Client: A lone tyrosine sits among the leucines and isoleucines of the binding site on my target, an MCBG-like protein from Cytophagales.

The target sequence is: MPDKIVEEQHYQNQDFTQQLLPVAEYDNCTFSNCIFSDADLTNCSFLECQFEQCNLSNAVLAKTAFKDVVFKQCKMMGLQFPDCNDFLLEMRFEDCQLDFSSFYQLNLKKTTFKNCSLKDADFTETDLSEAILADCNLKGAMFIHTNLEKADLRTATHYSIDPENNSLKKARFSLQGLPGLLGKYQIKIEK

My starting minibinder is: MVRVTGKYRIIVEAEKEAEDSYRVTIEVISLKTGELALGLTTSDVTEEEAERVYEVFKLLAESID

Folding the sequences together gives this model.
């Protein structure tokens, strides 16, 4: 049993691959330039926390909670977010590298990804309704039975999304991105 | 279908070319220049495929501002 509640702490330049972050509820904490690569964050809970310039690539997220958490300029490769405790899950990503991460079956309604790399990310059965994917690179990202209703992809690039296999009602796309919706149809493009 | 936005005139059409052979197009024409900004065409698709492609192009036309 935790626990321990850790409030308003500011961790800077810490290497948590050597010293595990203690299992606790971290409330309104900031982690700046910290290393969590391959770290075990099992059972940790983060409420109103901010991670800045951190490396969380391949961290273990078993029953990890993220409630109103912001990630800025983080390296977050290969994360398995479906392993999280998804109670009150709420995250925002700005300038992050999320390549190879999975969001399988998550409720990410109204989630913002801004200027993120999402190469080969898995959005299978993800609720991205009303999400914003601004200036995101979606090369190789999987959209299978994904809810993108009212999502904003006008500045996203390199996506391949089958309109017959995903919900795109009222989703927004740019002219330049439209071919990414048509790959299966062998479309002739005339300009 | 024809849709006019603040920047574009968008035309989506399906046309029967022969028995069970259809062409479906979406054309996005710049109102500023009068020039084609984007043109996408399928051809030689079945009636059933054409109906699906037409609905997809219609959805795309509605997504452009």
């Amino acid at each position: 049993m935790p626990d321990k509640i850790v409030e308003e702490q500011h961790y800077q330049n810490q290497d948590f691959t050597q010293q595990l972050l203690p299992v606790a509820e971290y409330d309104n904490c900031t982690f700046s330039n910290c290393i969590f690569s391959d770290a075990d964050l099992t059972n940790c809970s983060f409420l109103e926390c901010q991670f800045e310039q951190c490396n969380l690539s391949n961290a273990v997220l078993a029953k990890t909670a993220f409630k109103d958490v912001v990630f800025k300029q983080c390296k977050m490769m290969g994360l398995q977010f479906p392993d999280c405790n998804d109670f009150l899950l709420e995250m925002r990503f700005e300038d992050c590298q999320l390549d190879f991460s999975s969001f399988y079956q998550l409720n990410l309604k109204k989630t913002t990804f801004k200027n993120c790399s999402l190469k080969d990310a898995d959005f299978t059965e993800t609720d991205l309704s009303e999400a914003i994917l601004a200036d995101c690179n979606l090369k190789g990202a999987m959209f299978i039975h994904t809810n993108l209703e009212k999502a904003d992809l006008r500045t996203a690039t390199h996506y391949s999304i089958d309109p017959e296999n995903n919900s795109l009602k009222k989703a927004r796309f740019s002219l330049q991105g439209l071919p990414g919706l048509l790959g299966k149809y062998q479309i002739k493009i005339e300009k | 279908m024809v849709r006019v936005t603040g920047k574009y005139r968008i035309i989506v059409e399906a046309e029967k070319e022969a028995e069970d052979s259809y062409r479906v197009t979406i054309e996005v024409i710049s109102l500023k220049t009068g020039e084609l900004a984007l043109g996408l065409t399928t051809s030689d698709v079945t009636e059933e495929e054409a109906e699906r492609v037409y609905e997809v192009f219609k959805l795309l036309a509605e997504s452009i501002d």

Consultant: That is target Y185. Every structure and binding effect here comes from computation, not measurement.

Client: Does binder L59→W improve predicted affinity?

Consultant: No, it drops. L59, on the binder's helix, rests against target L168. With tryptophan the complex cannot be modelled reliably, perhaps because the ring is too bulky. The starting design remains our template, the best so far.

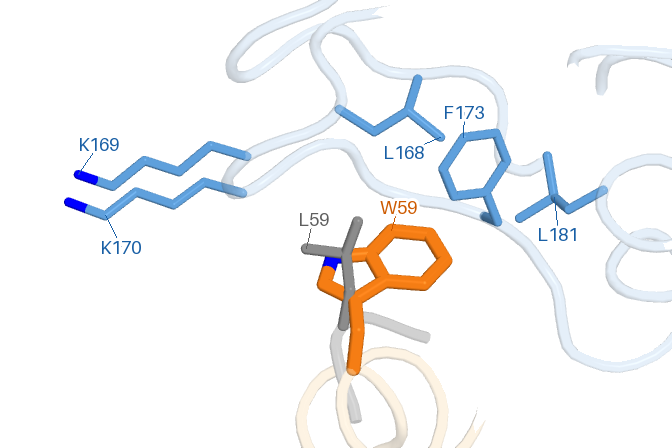
L59→W near target L168, K169 and F173, with the old side chain gray, the new one orange and target residues blue. These views use one predicted model apiece and draw its polar contacts as dashes; some don't hold up in repeat predictions, and the text doesn't count them.

Client: Is modelled binding worse or better with T46→D and V53→L?

Consultant: Better, so this candidate becomes the template. Loop position 46 has no lasting target contact either way. Helix position 53 still meets target Y185, and binder V56 gains target E164. Leucine's longer reach may help, but neither substitution is tested alone.

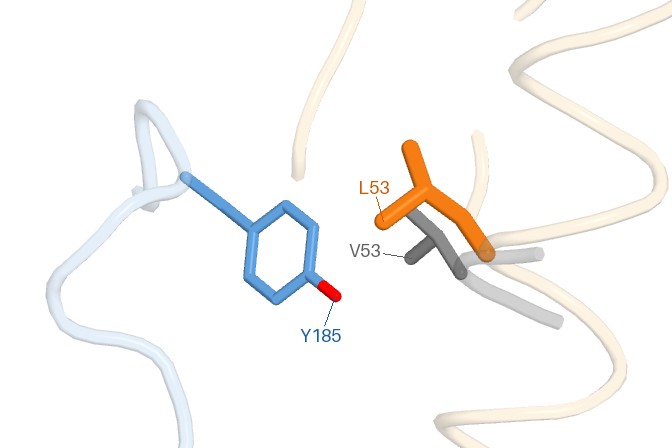
V53→L beside target Y185.

Client: Report the expected outcome of L59→Y.

Consultant: Likely impaired, so L59 stays. Tyrosine keeps target L168 and adds backbone hydrogen bonds from there through A171. However, binder T42 and S63 lose their hydrogen bonds to target Q186 and F173, and V56 loses E164. As with tryptophan, a large ring may unsettle the surrounding fit.

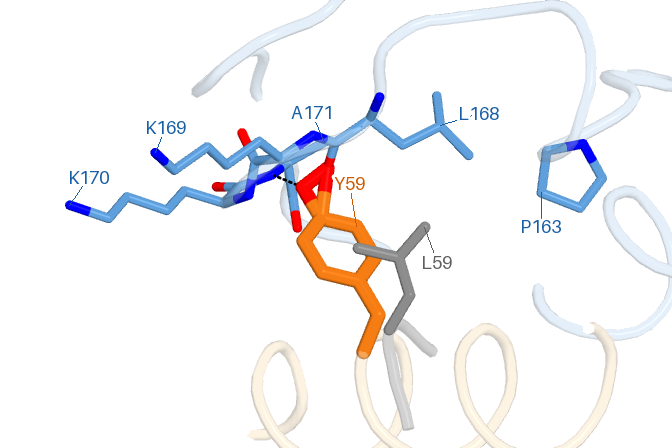
L59→Y with target L168, K169, K170 and A171.

Client: Can you tell me whether S63→F raises predicted affinity?

Consultant: No, it falls sharply. S63, near the helix's end, lies against target F173, and their backbones hydrogen-bond. Phenylalanine leaves no dependable model of the complex, suggesting that this close approach needs a small side chain.

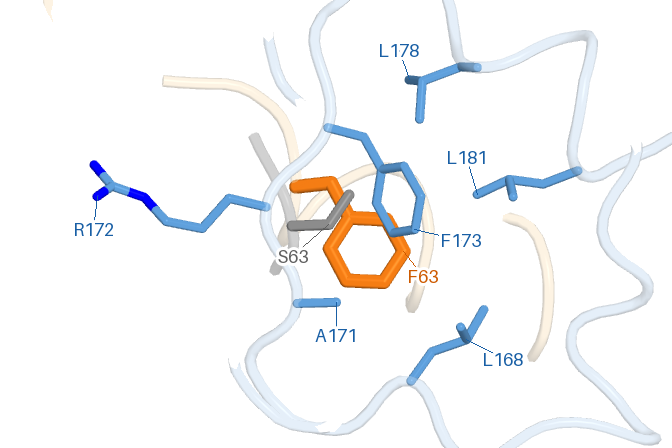
S63→F near target A171, R172 and F173.

Client: Worse or better with E49→K and D65→Q?

Consultant: Much worse in the prediction, with the binder's placement uncertain. E49, on the helix, has no persistent target contact, but terminal D65 forms salt bridges with target R154 and R172. Losing that acidic side chain is a plausible cause, though the charge reversal at 49 may contribute.

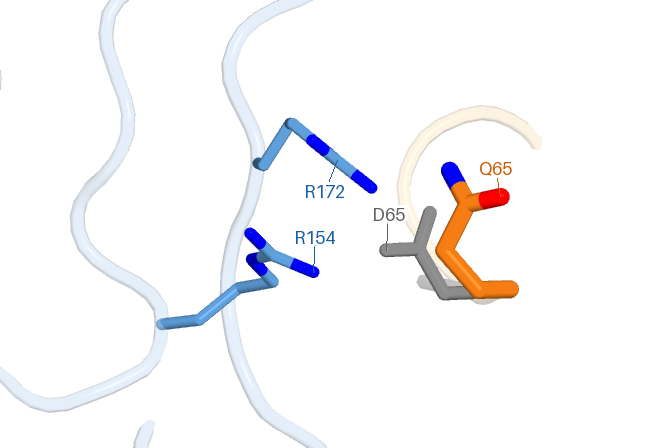
D65→Q with target R154 and R172.

Client: What is expected of T41→Y with V56→K?

Consultant: Likely severely impaired, again without a trustworthy arrangement. T41, on the fourth strand, pairs its backbone with target K188, while V56 on the helix touches target P163 and E164. A bulky ring could disturb the pairing, or lysine could fit poorly against proline; the two cannot be separated.

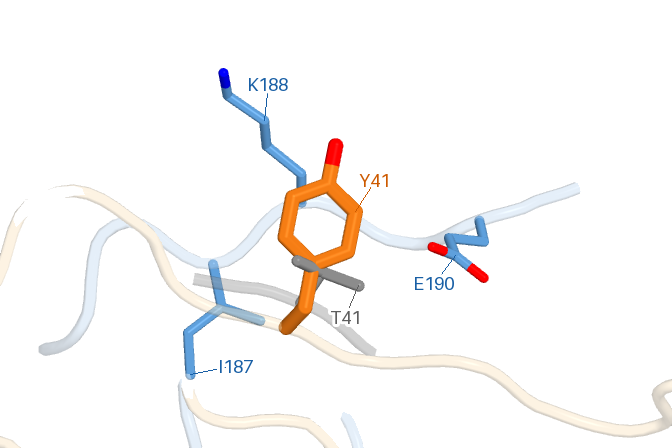
T41→Y near target I187, K188 and E190.

Client: Do V4→I and V28→F improve computed affinity?

Consultant: Yes, greatly, and both enter the template. Position 4, on the first strand, stays out of steady contact. On the third strand, V28 reaches only target L175, whereas phenylalanine spans L175 and L178. Covering more of that hydrophobic helix probably helps, though this pair cannot establish it.

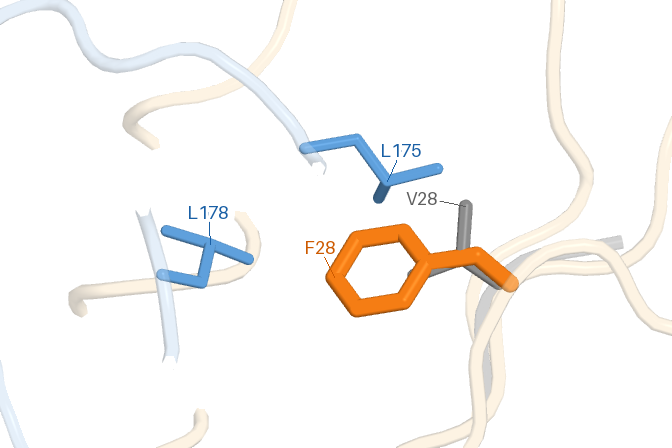
V28→F against target L175 and L178.

Client: Is modelled binding worse or better with L40→M and I64→M?

Consultant: Worse, so neither is kept. On the fourth strand, position 40 retains target L182 and I187 but exchanges I189 for L178 and P179. In the tail, position 64 retains L178 and trades S174 for L175. Flexible methionines may fit less snugly than branched side chains, but either could be responsible.

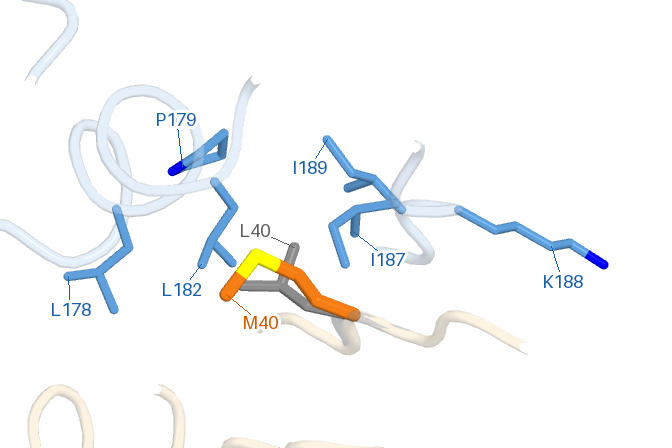
L40→M among target L178, P179, L182, I187 and I189.

Client: Give me the expected outcome of V45→I with L60→I.

Consultant: Likely impaired relative to the template. Strand position 45 has no regular target partner before or after. Helix position 60 still touches target L178, L181 and L182, while binder L40 loses L182. The contacts explain little, though isoleucine's branching near the backbone may suit this helix less well.

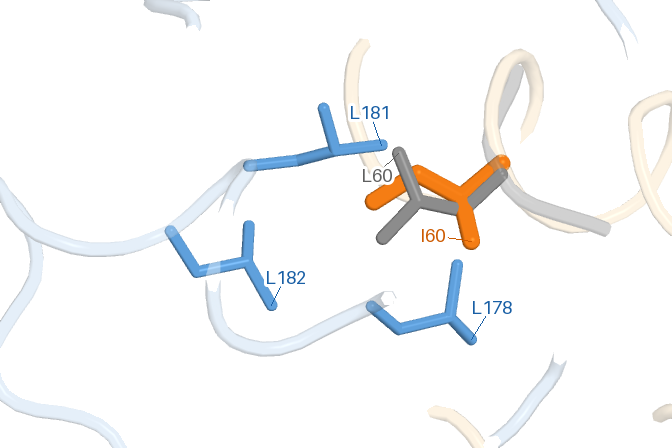
L60→I facing target L178, L181 and L182.

Client: Does F28→L increase predicted affinity?

Consultant: No, it drops steeply. Leucine holds target L175 but loses L178, and binder L38 picking up L178 does not compensate. This single substitution supports the value of the ring, so F28 stays.

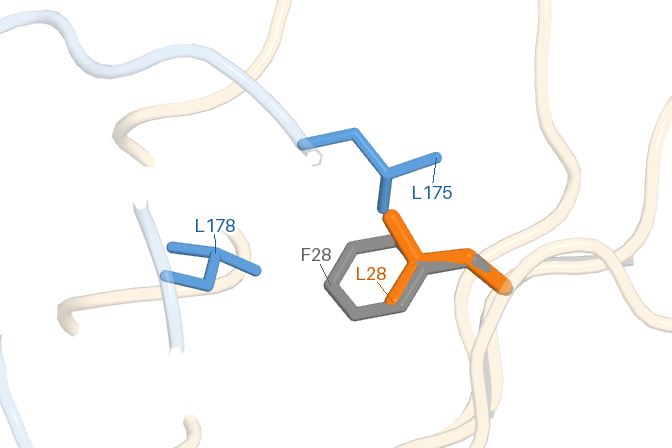
F28→L beside target L175 and L178.

Client: And L60→V, worse or better?

Consultant: Far worse, as modelled. Valine retains target L178 but lets go of L181 and L182, and binder L40 also loses L182. It seems too short for this hydrophobic cluster, and it shares isoleucine's branching near the backbone.

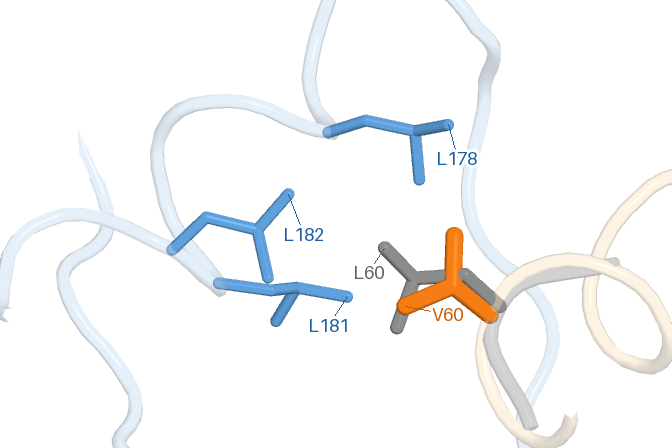
L60→V facing target L178, L181 and L182.

Client: Report the expectation for L38→M with L53→I.

Consultant: Likely comparable, leaving the template unchanged. Strand position 38 keeps target L175 but loses K191. Position 53 still meets Y185, which binder V56 now touches too. These similar hydrophobic side chains appear tolerated together, although opposing effects could cancel.

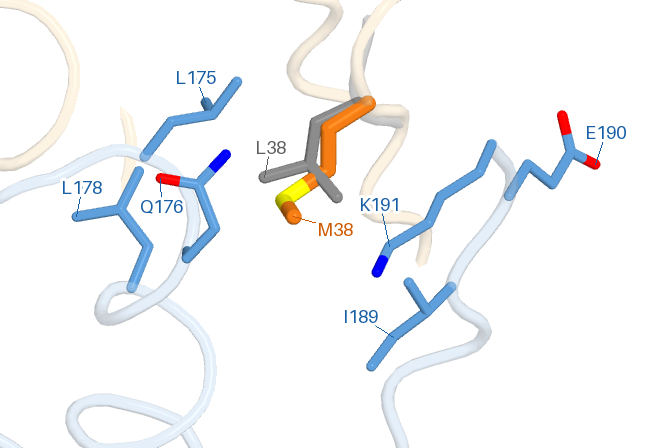
L38→M near target L175, L178 and K191.

Client: Would T42→E improve computed affinity?

Consultant: Yes, and E42 joins the template. On the fourth strand, threonine touches target I187; glutamate instead lies along Q186 and hydrogen-bonds to its backbone. That polar contact plausibly explains the gain, which comes even though binder L40 loses L182.

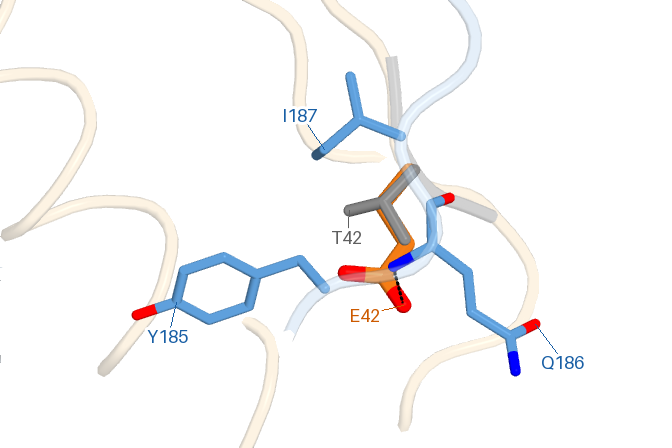
T42→E with target Y185, Q186 and I187.

Client: Is predicted binding worse or better with F28→P and E42→K?

Consultant: Worse, so F28 and E42 remain. Proline keeps target L175, loses L178 and generally suits strands poorly. Lysine gives up Q186 for a hydrogen bond to the Y185 backbone. Binder L40 gains L178 and L182, and binder R52 settles against E164, perhaps softening the loss. Neither substitution can be blamed alone.

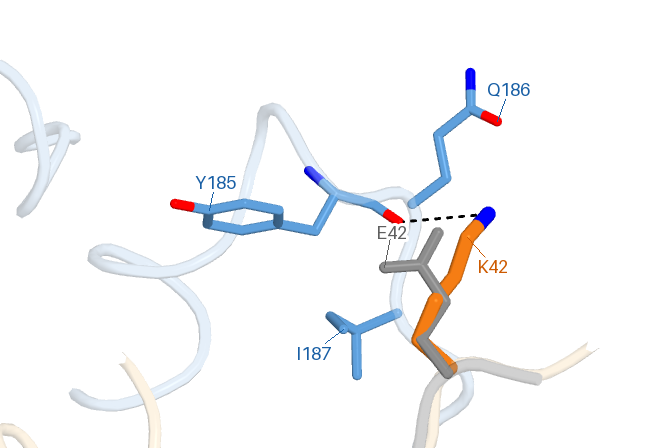
E42→K with target Y185, Q186 and I187.

Client: What is the expected result of L53→Y?

Consultant: Likely much impaired, so L53 stays. Tyrosine adds target I187 to the Y185 contact, and binder L40 regains L182. But binder E42 loses Q186, F57 loses L182, and R52 comes near the like-charged target K184. The ring seems to crowd a space that accepts leucine or isoleucine.

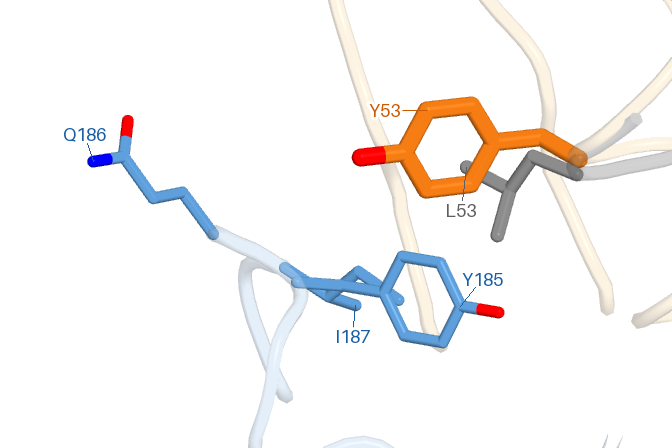
L53→Y near target Y185, Q186 and I187.

Client: Do A18→E and K58→E improve predicted affinity?

Consultant: No, it holds about steady, and the template stands. Neither position 18 on the second strand nor 58 on the helix engages the target consistently, before or after, which fits the small effect of this added negative charge.

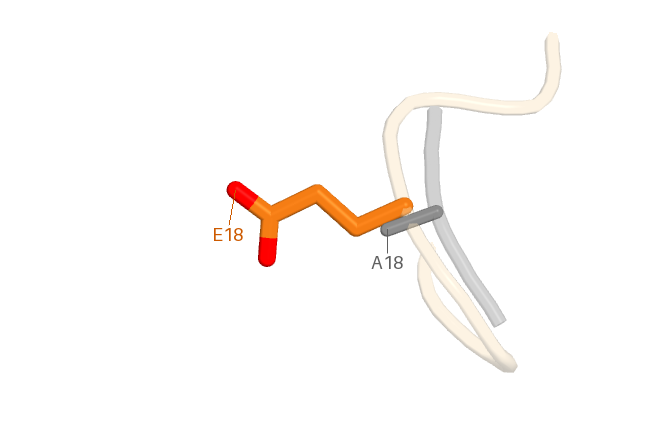
A18→E, with no target residue close enough to draw.

Client: Which candidate is best overall?

Consultant: The one carrying V4→I, V28→F, T42→E, T46→D and V53→L. It is predicted to bind far better than the starting design, and its interface is modelled with confidence.

Its sequence is: MVRITGKYRIIVEAEKEAEDSYRVTIEFISLKTGELALGLTESDVDEEEAERLYEVFKLLAESID

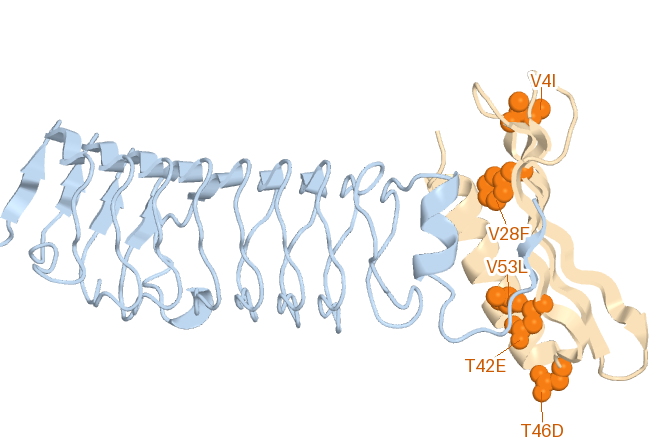
The whole final complex, with the target pale blue, the binder pale orange and side chains that differ from the start as orange spheres.

Client: So what does this target want from a binder?

Consultant: The predictions favor close hydrophobic coverage of target L175, L178, L181 and L182, especially by phenylalanine at binder position 28 and leucine at 60, supported by Y8, L38, F57 and I64. Alongside, binder G39 and T41 pair their backbones with target E190 and K188, while L40 covers I187 and I189. Medium-sized aliphatic side chains suit binder 53, against Y185, and 59, against L168, with V56 resting on P163.

At the edges, the models favor glutamate at binder 42 for the Q186 backbone and a small serine at 63 beside F173. They also retain salt bridges from binder R52 to target E164 and from binder D65 to target R154 and R172, though neither is tested alone. They argue against aromatic rings at 53, 59 and 63, and against shrinking 28 or 60, even where a substitution brings new contacts.